Biochemist: An aspartate in a target loop sits beside a patch of greasy side chains, where the nanobody's CDR2 meets it. The target is an OmpR/PhoB-type domain-containing protein from Enterobacterales.

Target sequence: MENGLFGFIIDDDIQFDIANKRLTRISAVFPERSMIVGAVALNDVMVRFLKCLLTRVSKGEHTVSKETFLKEVWEDHNLVASSQQLWKTIRELKFKLTSIGLNQDFIINVGKVGYSLKIHTVTPLFYRLIS

Starting nanobody: QVQLVESGGGLVQPGGSLRLSCAASRSISGVFVMGWYRQAPGKERESVASHLLTGRTKYADSVKGRFTISRDNAKNTVYLQMNSLKPEDTAVYYCTTIYLGSREQSWGQGTQVTVSS

Co-folded model of the target and the binder:
């Protein structure tokens, strides 16, 4: 985990909280009784996948290679990696994302190259903002 | 735990203006979203305006062009400037925040705004 990184904001209204393994979506207008319109819990593999993807996208990379995900999500954590595990993780994550209003093409498979985000803004958040 | 204290409400004639203030008990630099809700007698609480950490603001259609939300991080205060007030704006106005890392929405106790001819 990079020093000081708390998480990310996606499209102004979704907070990814790495330590609490959670995505929270707000509506800035018209939540009935709450601005929070959805939240999803993520497992450790999903958190590492999103962290990997969003970190690189926030630094200007268009596509993150499958090999990068296999290394950072599994191998660097002493787990056996496979393309099938990656695909299952992405499928399950996409399903969870739809529950907070992100459609299936939020994460795009770029042929044999890797994965990218559809057009979205990504803002890294650091712990100095939390206190 | 953050405490939110609203002020600036009162009685005003139609067409008048009020500025509501919301003082927070801790730094608002870490607030993901802050906003104003209102509740008129016999109605459900409704969103009025919000200010996102990214700087974006959003407004209910009924107040667009008349109300402006702003924040002053140095004073830990959020404002709602209300212009061209109408009797339909009569309500208790509540300040609310969601901090980064929190799942909970914090609320103030509210301030009454009454628009009457």
């Amino acid at each position: 985990m990079e020093n000081g990184l708390f998480g990310f904001i996606i499209d102004d209204d979704i907070q990814f909280d790495i330590a609490n393994k959670r995505l929270t979506r707000i509506s800035a207008v018209f939540p009935e009784r709450s601005m929070i319109v959805g939240a999803v819990a993520l497992n450790d593999v999903m958190v590492r996948f999103l962290k990997c993807l969003l970190t690189r996208v926030s630094k200007g990379e268009h596509t993150v290679s499958k090999e990068t995900f296999l290394k950072e999500v599994w191998e660097d954590h002493n787990l056996v990696a496979s393309s099938q595990q990656l695909w299952k993780t992405i499928r399950e994550l996409k399903f969870k994302l739809t529950s907070i209003g992100l459609n299936q093409d939020f994460i795009i498979n770029v042929g044999k190259v890797g994965y990218s985000l559809k057009i979205h803004t990504v803002t890294p958040l650091f712990y100095r903002l939390i206190s | 735990q953050v405490q939110l204290v609203e002020s600036g409400g009162g009685l005003v004639q139609p067409g008048g203006s009020l500025r509501l203030s919301c003082a927070a008990s801790r730094s608002i630099s870490g607030v993901f979203v802050m906003g104003w809700y209102r509740q008129a007698p016999g109605k459900e609480r409704e969103s009025v305006a919000s200010h996102l950490l990214t700087g974006r603001t959003k407004y209910a259609d009924s107040v667009k062009g008349r109300f402006t939300i702003s924040r002053d991080n140095a004073k830990n205060t959020v404002y709602l400037q209300m212009n061209s007030l109408k009797p339909e704006d009569t309500a208790v106005y509540y300040c609310t925040t969601i901090y980064l890392g929190s799942r909970e929405q914090s609320w103030g106790q509210g301030t009454q705004v009454t628009v009457s001819s």

Structural biologist: Numbering sequentially along each chain, without an antibody scheme, that aspartate is the target's Asp12. The binder's CDR1 lies against target Ile9, Ile26 and Met35, while CDR3 reaches Phe6, Gln15 and Arg22. Every structure and binding effect here comes from computation, not measurement.

Biochemist: What does T54S do in CDR2?

Structural biologist: Predicted affinity is essentially unchanged, so the starting design remains the baseline. Serine keeps threonine's hydrogen bond to target Asp12 but, lacking the methyl group, loses the packing against Ile9 and Asp12. The binder's Leu52 and Leu53 also lose contacts, at no apparent cost.

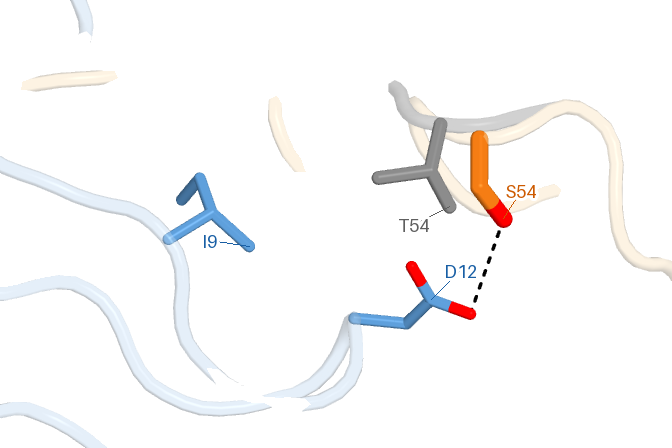
T54S beside target Ile9 and Asp12, with the old side chain in gray, the new one in orange and target residues in blue. The close-ups each come from a single predicted structure, whose polar contacts are dashed; the text counts only contacts that most of the models share.

Biochemist: And L100H, in CDR3?

Structural biologist: Computed binding goes down sharply. Leucine rests against the target's Phe6, Gln15 and Ile130, whereas the histidine mutant cannot be placed reliably. A polar ring may be a poor substitute on this largely hydrophobic patch.

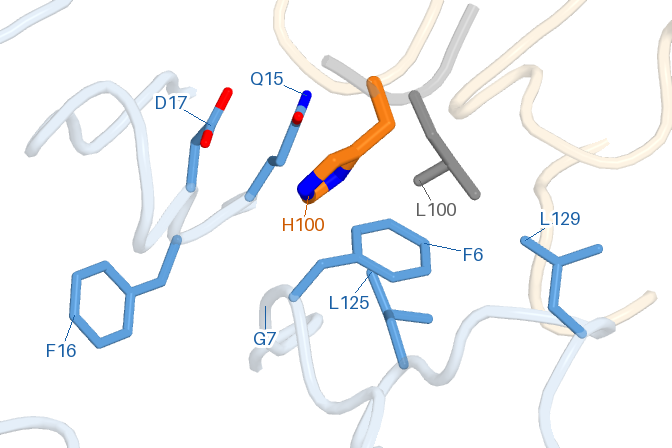
L100H with target residues including Phe6, Gln15 and Leu125.

Biochemist: How about its neighbor, with G101K?

Structural biologist: That mutant scores below the baseline. Glycine's backbone hydrogen bonds to target Gln15 and Arg22 disappear, and lysine lies against Phe6, Tyr127 and Ile130 instead. The binder's framework gains contact with target Phe30, but CDR1 loosens from Ile14, Gln15 and Ile26. Making room for a side chain seems to shift the whole fit.

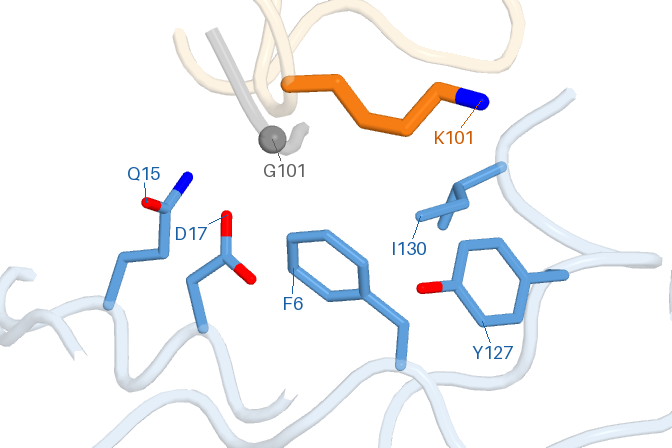
G101K among target Phe6, Gln15, Tyr127 and Ile130.

Biochemist: What happens with L53F in CDR2?

Structural biologist: Predicted affinity increases, and this becomes the baseline. Leucine reaches only the target's Ile9, while phenylalanine spans Ile9 and Leu125. The broader ring probably buries more of the hydrophobic surface these strand residues present.

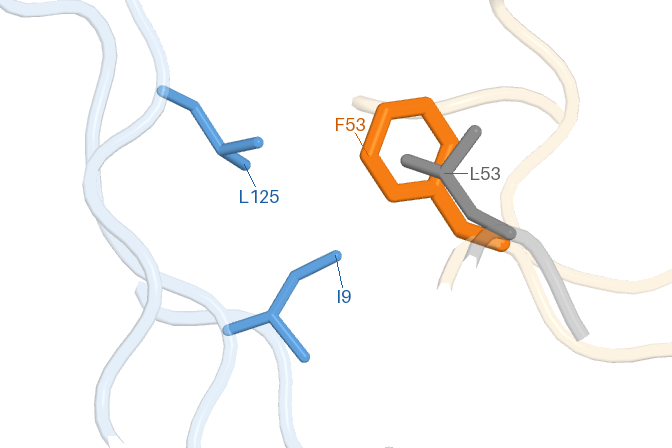
L53F next to target Ile9 and Leu125.

Biochemist: With Phe53 in place, what about L100Y?

Structural biologist: It underperforms badly in silico. No trustworthy binding arrangement emerges to replace leucine's fit against target Phe6, Gln15 and Ile130. Tyrosine may be too long and rigid, though such an uncertain structure cannot establish that.

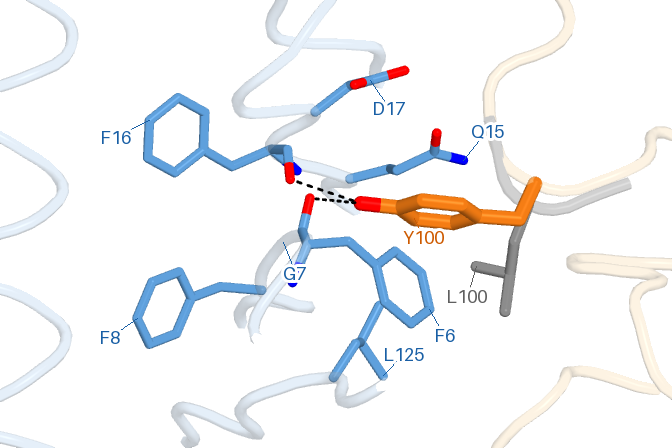
L100Y with target residues including Phe6, Gln15 and Asp17.

Biochemist: Suppose F53S and L100F come together.

Structural biologist: The pair scores far below the baseline. Ser53 loses the target's Leu125 and only grazes Ile9. Phe100 keeps Phe6 and Gln15 but trades Ile130 for Asp17 and Leu125. Either the stripped hydrophobic cover or the bulkier CDR3 residue could be responsible, and this mutant cannot separate them.

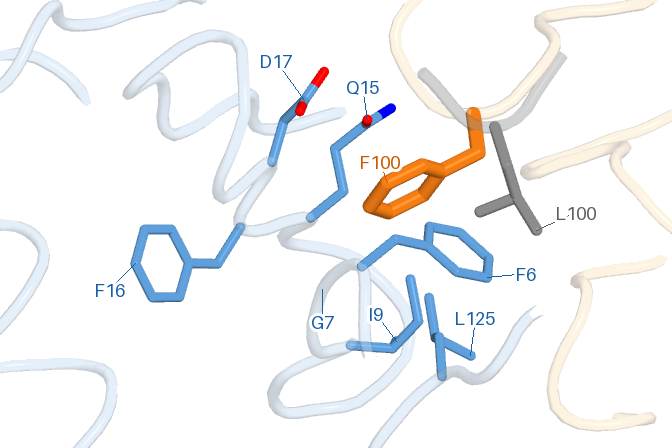
L100F near target Phe6, Gln15, Asp17 and Leu125.

Biochemist: What does S50T do, at the start of CDR2?

Structural biologist: Computed binding holds about level, and Ser50 stays. Serine just brushes target Ala28 and Met35, while threonine meets Phe30, as the binder's Lys58 now does too. But binder Thr96 leaves target Met35, and binder Glu44 approaches the similarly charged target Glu32. Gains and losses appear to cancel.

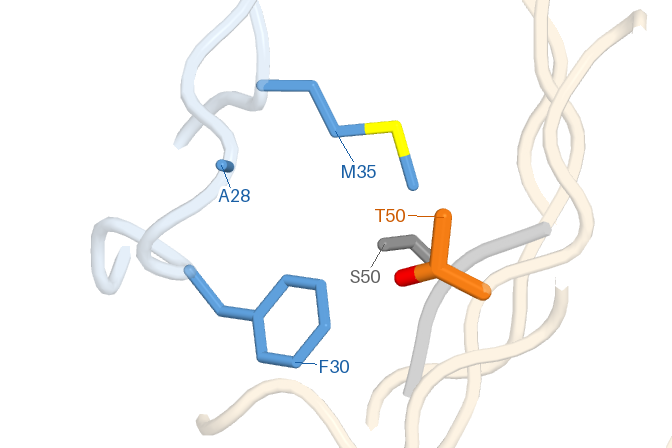
S50T beside target Ala28, Phe30 and Met35.

Biochemist: And G35E in CDR1, combined with F53V?

Structural biologist: Predicted affinity decreases steeply. The binder's Gly35 hardly meets the target's Met35; glutamate presses against it, and binder Tyr37 loses its own contact there. Meanwhile, Val53 keeps target Ile9 but falls short of Leu125. A charge against methionine and a smaller hydrophobic side chain are both plausible costs, and neither is isolated.

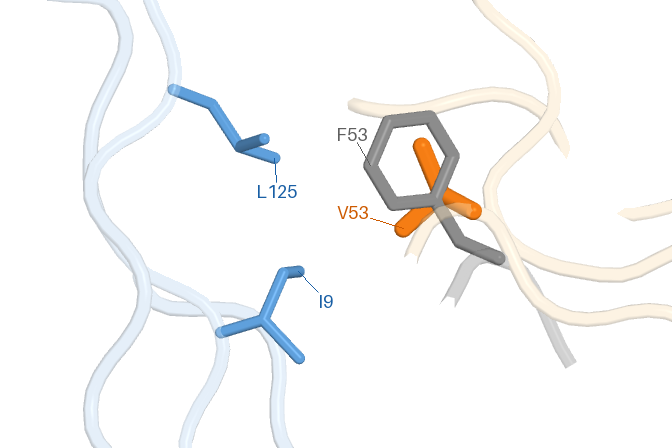
F53V with target Ile9 and Leu125.

Biochemist: How does L52T fare in CDR2?

Structural biologist: Computed binding goes down. Leucine lies against target Asp12, which the shorter threonine scarcely reaches, and binder Thr54 slips off target Ile9. New contacts form elsewhere, including binder Leu100 with Ile9, but apparently do not make up for the lost bulk.

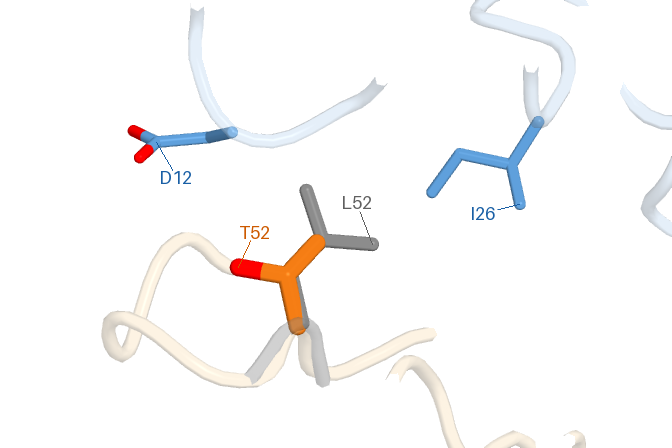
L52T near target Asp12 and Ile26.

Biochemist: What about T54S on the baseline that carries Phe53?

Structural biologist: Here it outperforms the baseline in silico and is carried forward. Serine again gives up threonine's packing, but now hydrogen bonds to target Asp12 through its backbone as well as its hydroxyl. The binder's Lys58 also gains a hydrogen bond to the backbone of target Ala28 and contact with Phe30. Since this mutation was neutral beside Leu53, the neighboring ring may change how the loop settles.

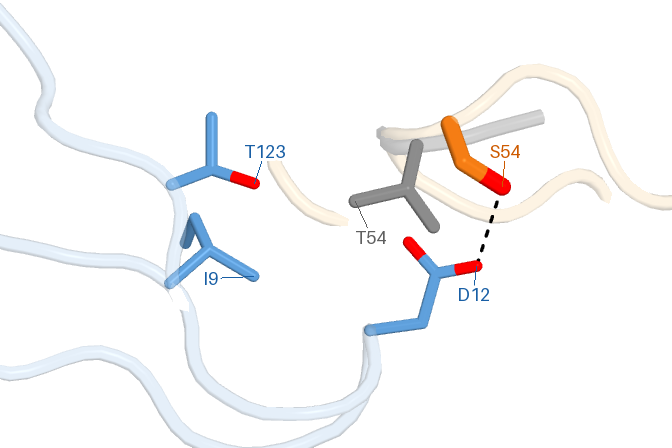
T54S with target Ile9, Asp12 and Thr123.

Biochemist: What comes of V33P in CDR1?

Structural biologist: Predicted affinity decreases drastically. Valine sits against the target's Ile26 and Met35, and with proline the complex has no dependable model. Proline removes a backbone NH and restricts the chain's angles, which could distort this part of the binder.

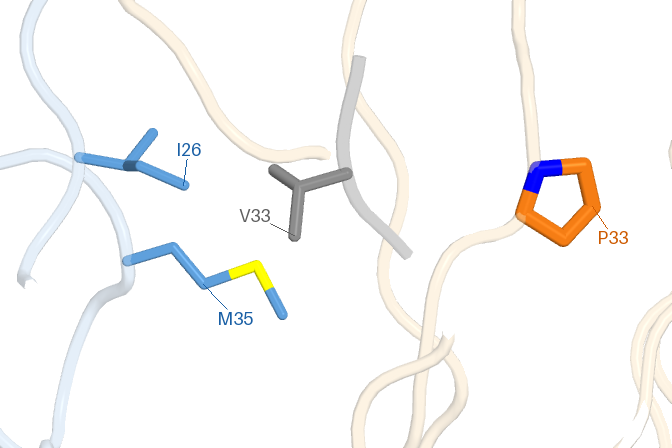
V33P laid onto the earlier design's pose, beside target Ile26 and Met35.

Biochemist: And L100Y, now that Ser54 is present?

Structural biologist: Again it scores far below the baseline. In this background leucine touches target Ile9, Gln15, Leu125 and Ile130. Tyrosine loses Ile130 but adds contacts, including hydrogen bonds to the backbone of Phe6, Phe16 and Asp17. Those contacts don't explain the drop, although burying a polar ring can cost more than its hydrogen bonds repay.

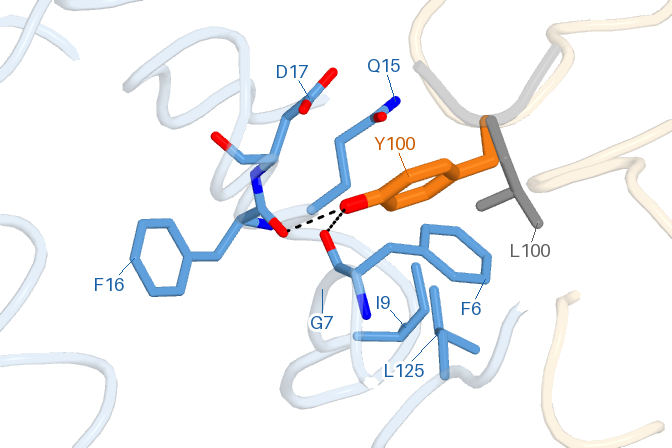
L100Y among target Phe6, Gln15, Phe16 and Asp17.

Biochemist: What does G101L do?

Structural biologist: It underperforms the baseline in silico. Leucine keeps the backbone hydrogen bond to target Gln15 and touches Phe6, Asp17 and Leu125, but glycine's bond to Arg22 is gone. The binder's Phe53 also leaves Leu125, and Val33 leaves Ile26. As with lysine, the added side chain seems to disturb contacts well beyond its own.

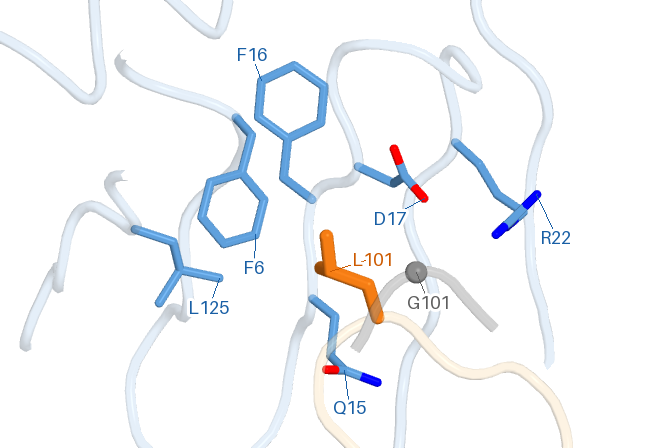
G101L near target Phe6, Gln15, Arg22 and Leu125.

Biochemist: How about L52F in CDR2 together with R103I in CDR3?

Structural biologist: Computed binding goes up, and both mutations join the baseline. Phe52 keeps leucine's contact with target Asp12 and extends to Ile26. Arg103 had held its positive charge close to the target's Arg22; isoleucine gives up Ala39 but still leans on Arg22, without that repulsion. Binder Ser102 also gains a backbone hydrogen bond to target Gln15. Both mutations make chemical sense, but the credit belongs to the pair.

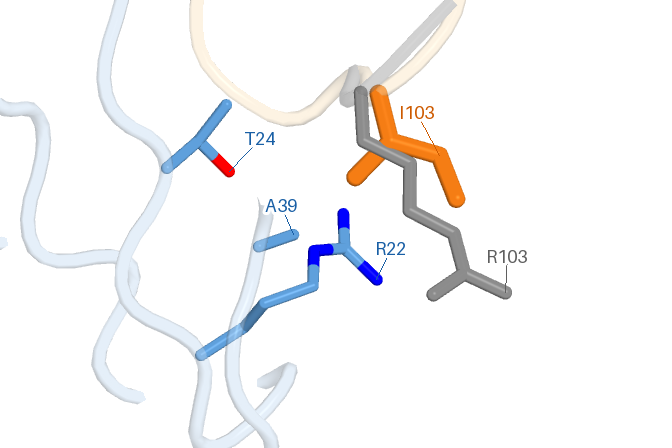
R103I beside target Arg22, Thr24 and Ala39.

Biochemist: What if F53L restores the original residue there?

Structural biologist: Predicted affinity decreases, so Phe53 stays. Leucine now touches target Leu125 but not Ile9, and binder Ser102 loses its bond to target Gln15. In either background, leucine seems too small to cover the span that phenylalanine does.

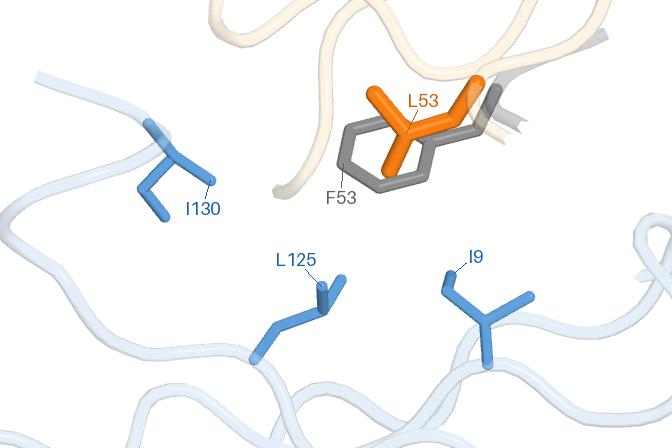
F53L with target Ile9, Leu125 and Ile130.

Biochemist: And a small side chain, with G101S?

Structural biologist: This mutant scores below the baseline. Serine preserves the backbone bonds to target Gln15 and Arg22, touches Phe6 and adds a hydrogen bond to Asp17, yet binder Ser102 loses its bond to Gln15. Lysine, leucine and serine all fall short, which suggests the loop needs glycine's small size or backbone freedom.

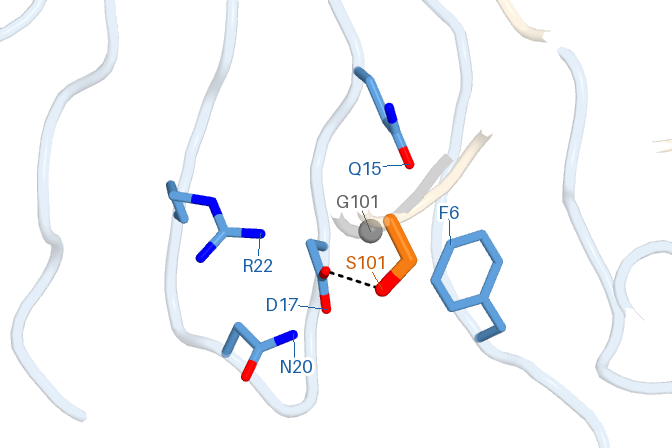
G101S near target Phe6, Gln15, Asp17 and Arg22.

Biochemist: What about S27R in CDR1?

Structural biologist: Computed binding hardly moves, and the mutation is not kept. Serine and arginine both merely skim the target's terminal Ser131, so the position seems too peripheral to matter much. A new contact between binder Ser50 and target Phe30 brings no evident benefit.

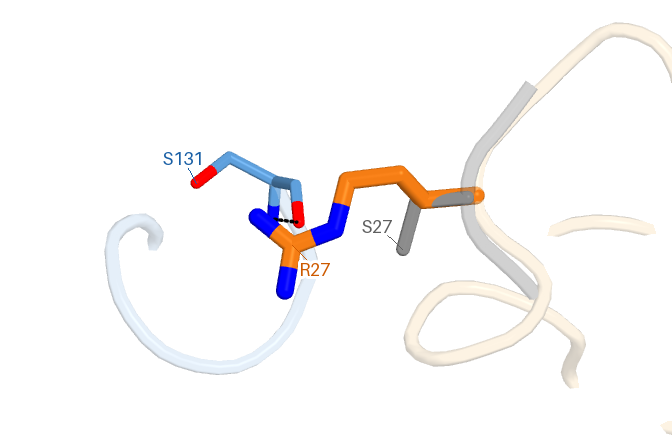
S27R next to target Ser131.

Biochemist: What does F53P do?

Structural biologist: It underperforms in silico by a wide margin. Proline touches target Ile9 and Asp12 but abandons Leu125. The binder's Phe32 and Phe52 pull away from Asp12, and Ser102 loses its bond to target Gln15. Lost hydrophobic reach and a constrained backbone probably both contribute.

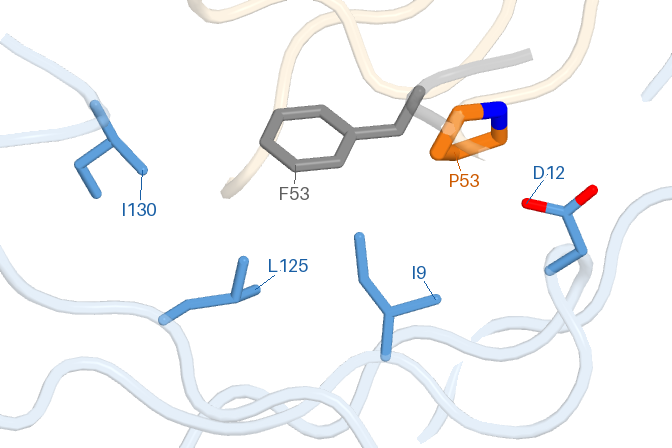
F53P among target Ile9, Asp12, Leu125 and Ile130.

Biochemist: Which design comes out best overall?

Structural biologist: The one carrying L52F, L53F, T54S and R103I. It scores far above the starting nanobody, and its interface is predicted with confidence.

Final sequence: QVQLVESGGGLVQPGGSLRLSCAASRSISGVFVMGWYRQAPGKERESVASHFFSGRTKYADSVKGRFTISRDNAKNTVYLQMNSLKPEDTAVYYCTTIYLGSIEQSWGQGTQVTVSS

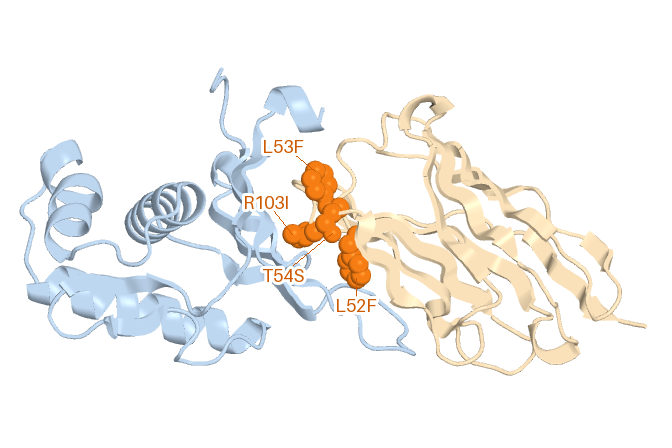
The final complex, with the target in pale blue, the binder in pale orange and the side chains that differ from the start as orange spheres.

Biochemist: So what does this target want from a binder?

Structural biologist: The predictions favor hydrophobic cover of its strands, with hydrogen bonds alongside. In CDR2, they favor a phenylalanine at 53 bridging target Ile9 and Leu125, and a bulky residue at 52. Target Asp12 takes a hydrogen bond from binder Ser54 and a salt bridge from Arg56. In CDR3, they favor leucine at 100 against the target's Phe6 and Ile130 patch, and glycine at 101, bonding through its backbone to Gln15 and Arg22. An uncharged residue at 103 looks suitable, though that evidence is shared with Phe52.

The binder's Phe32 and Val33 cover target Ile26, while Tyr37, Thr96, Ile98 and Gln105 gather around target Met35. Apart from Val33, these are never varied, so only the modelled contacts support them. The predictions argue against rings at 100, side chains at 101, smaller residues at 52 or 53, and proline at 33 or 53, even where a substitution brings new contacts.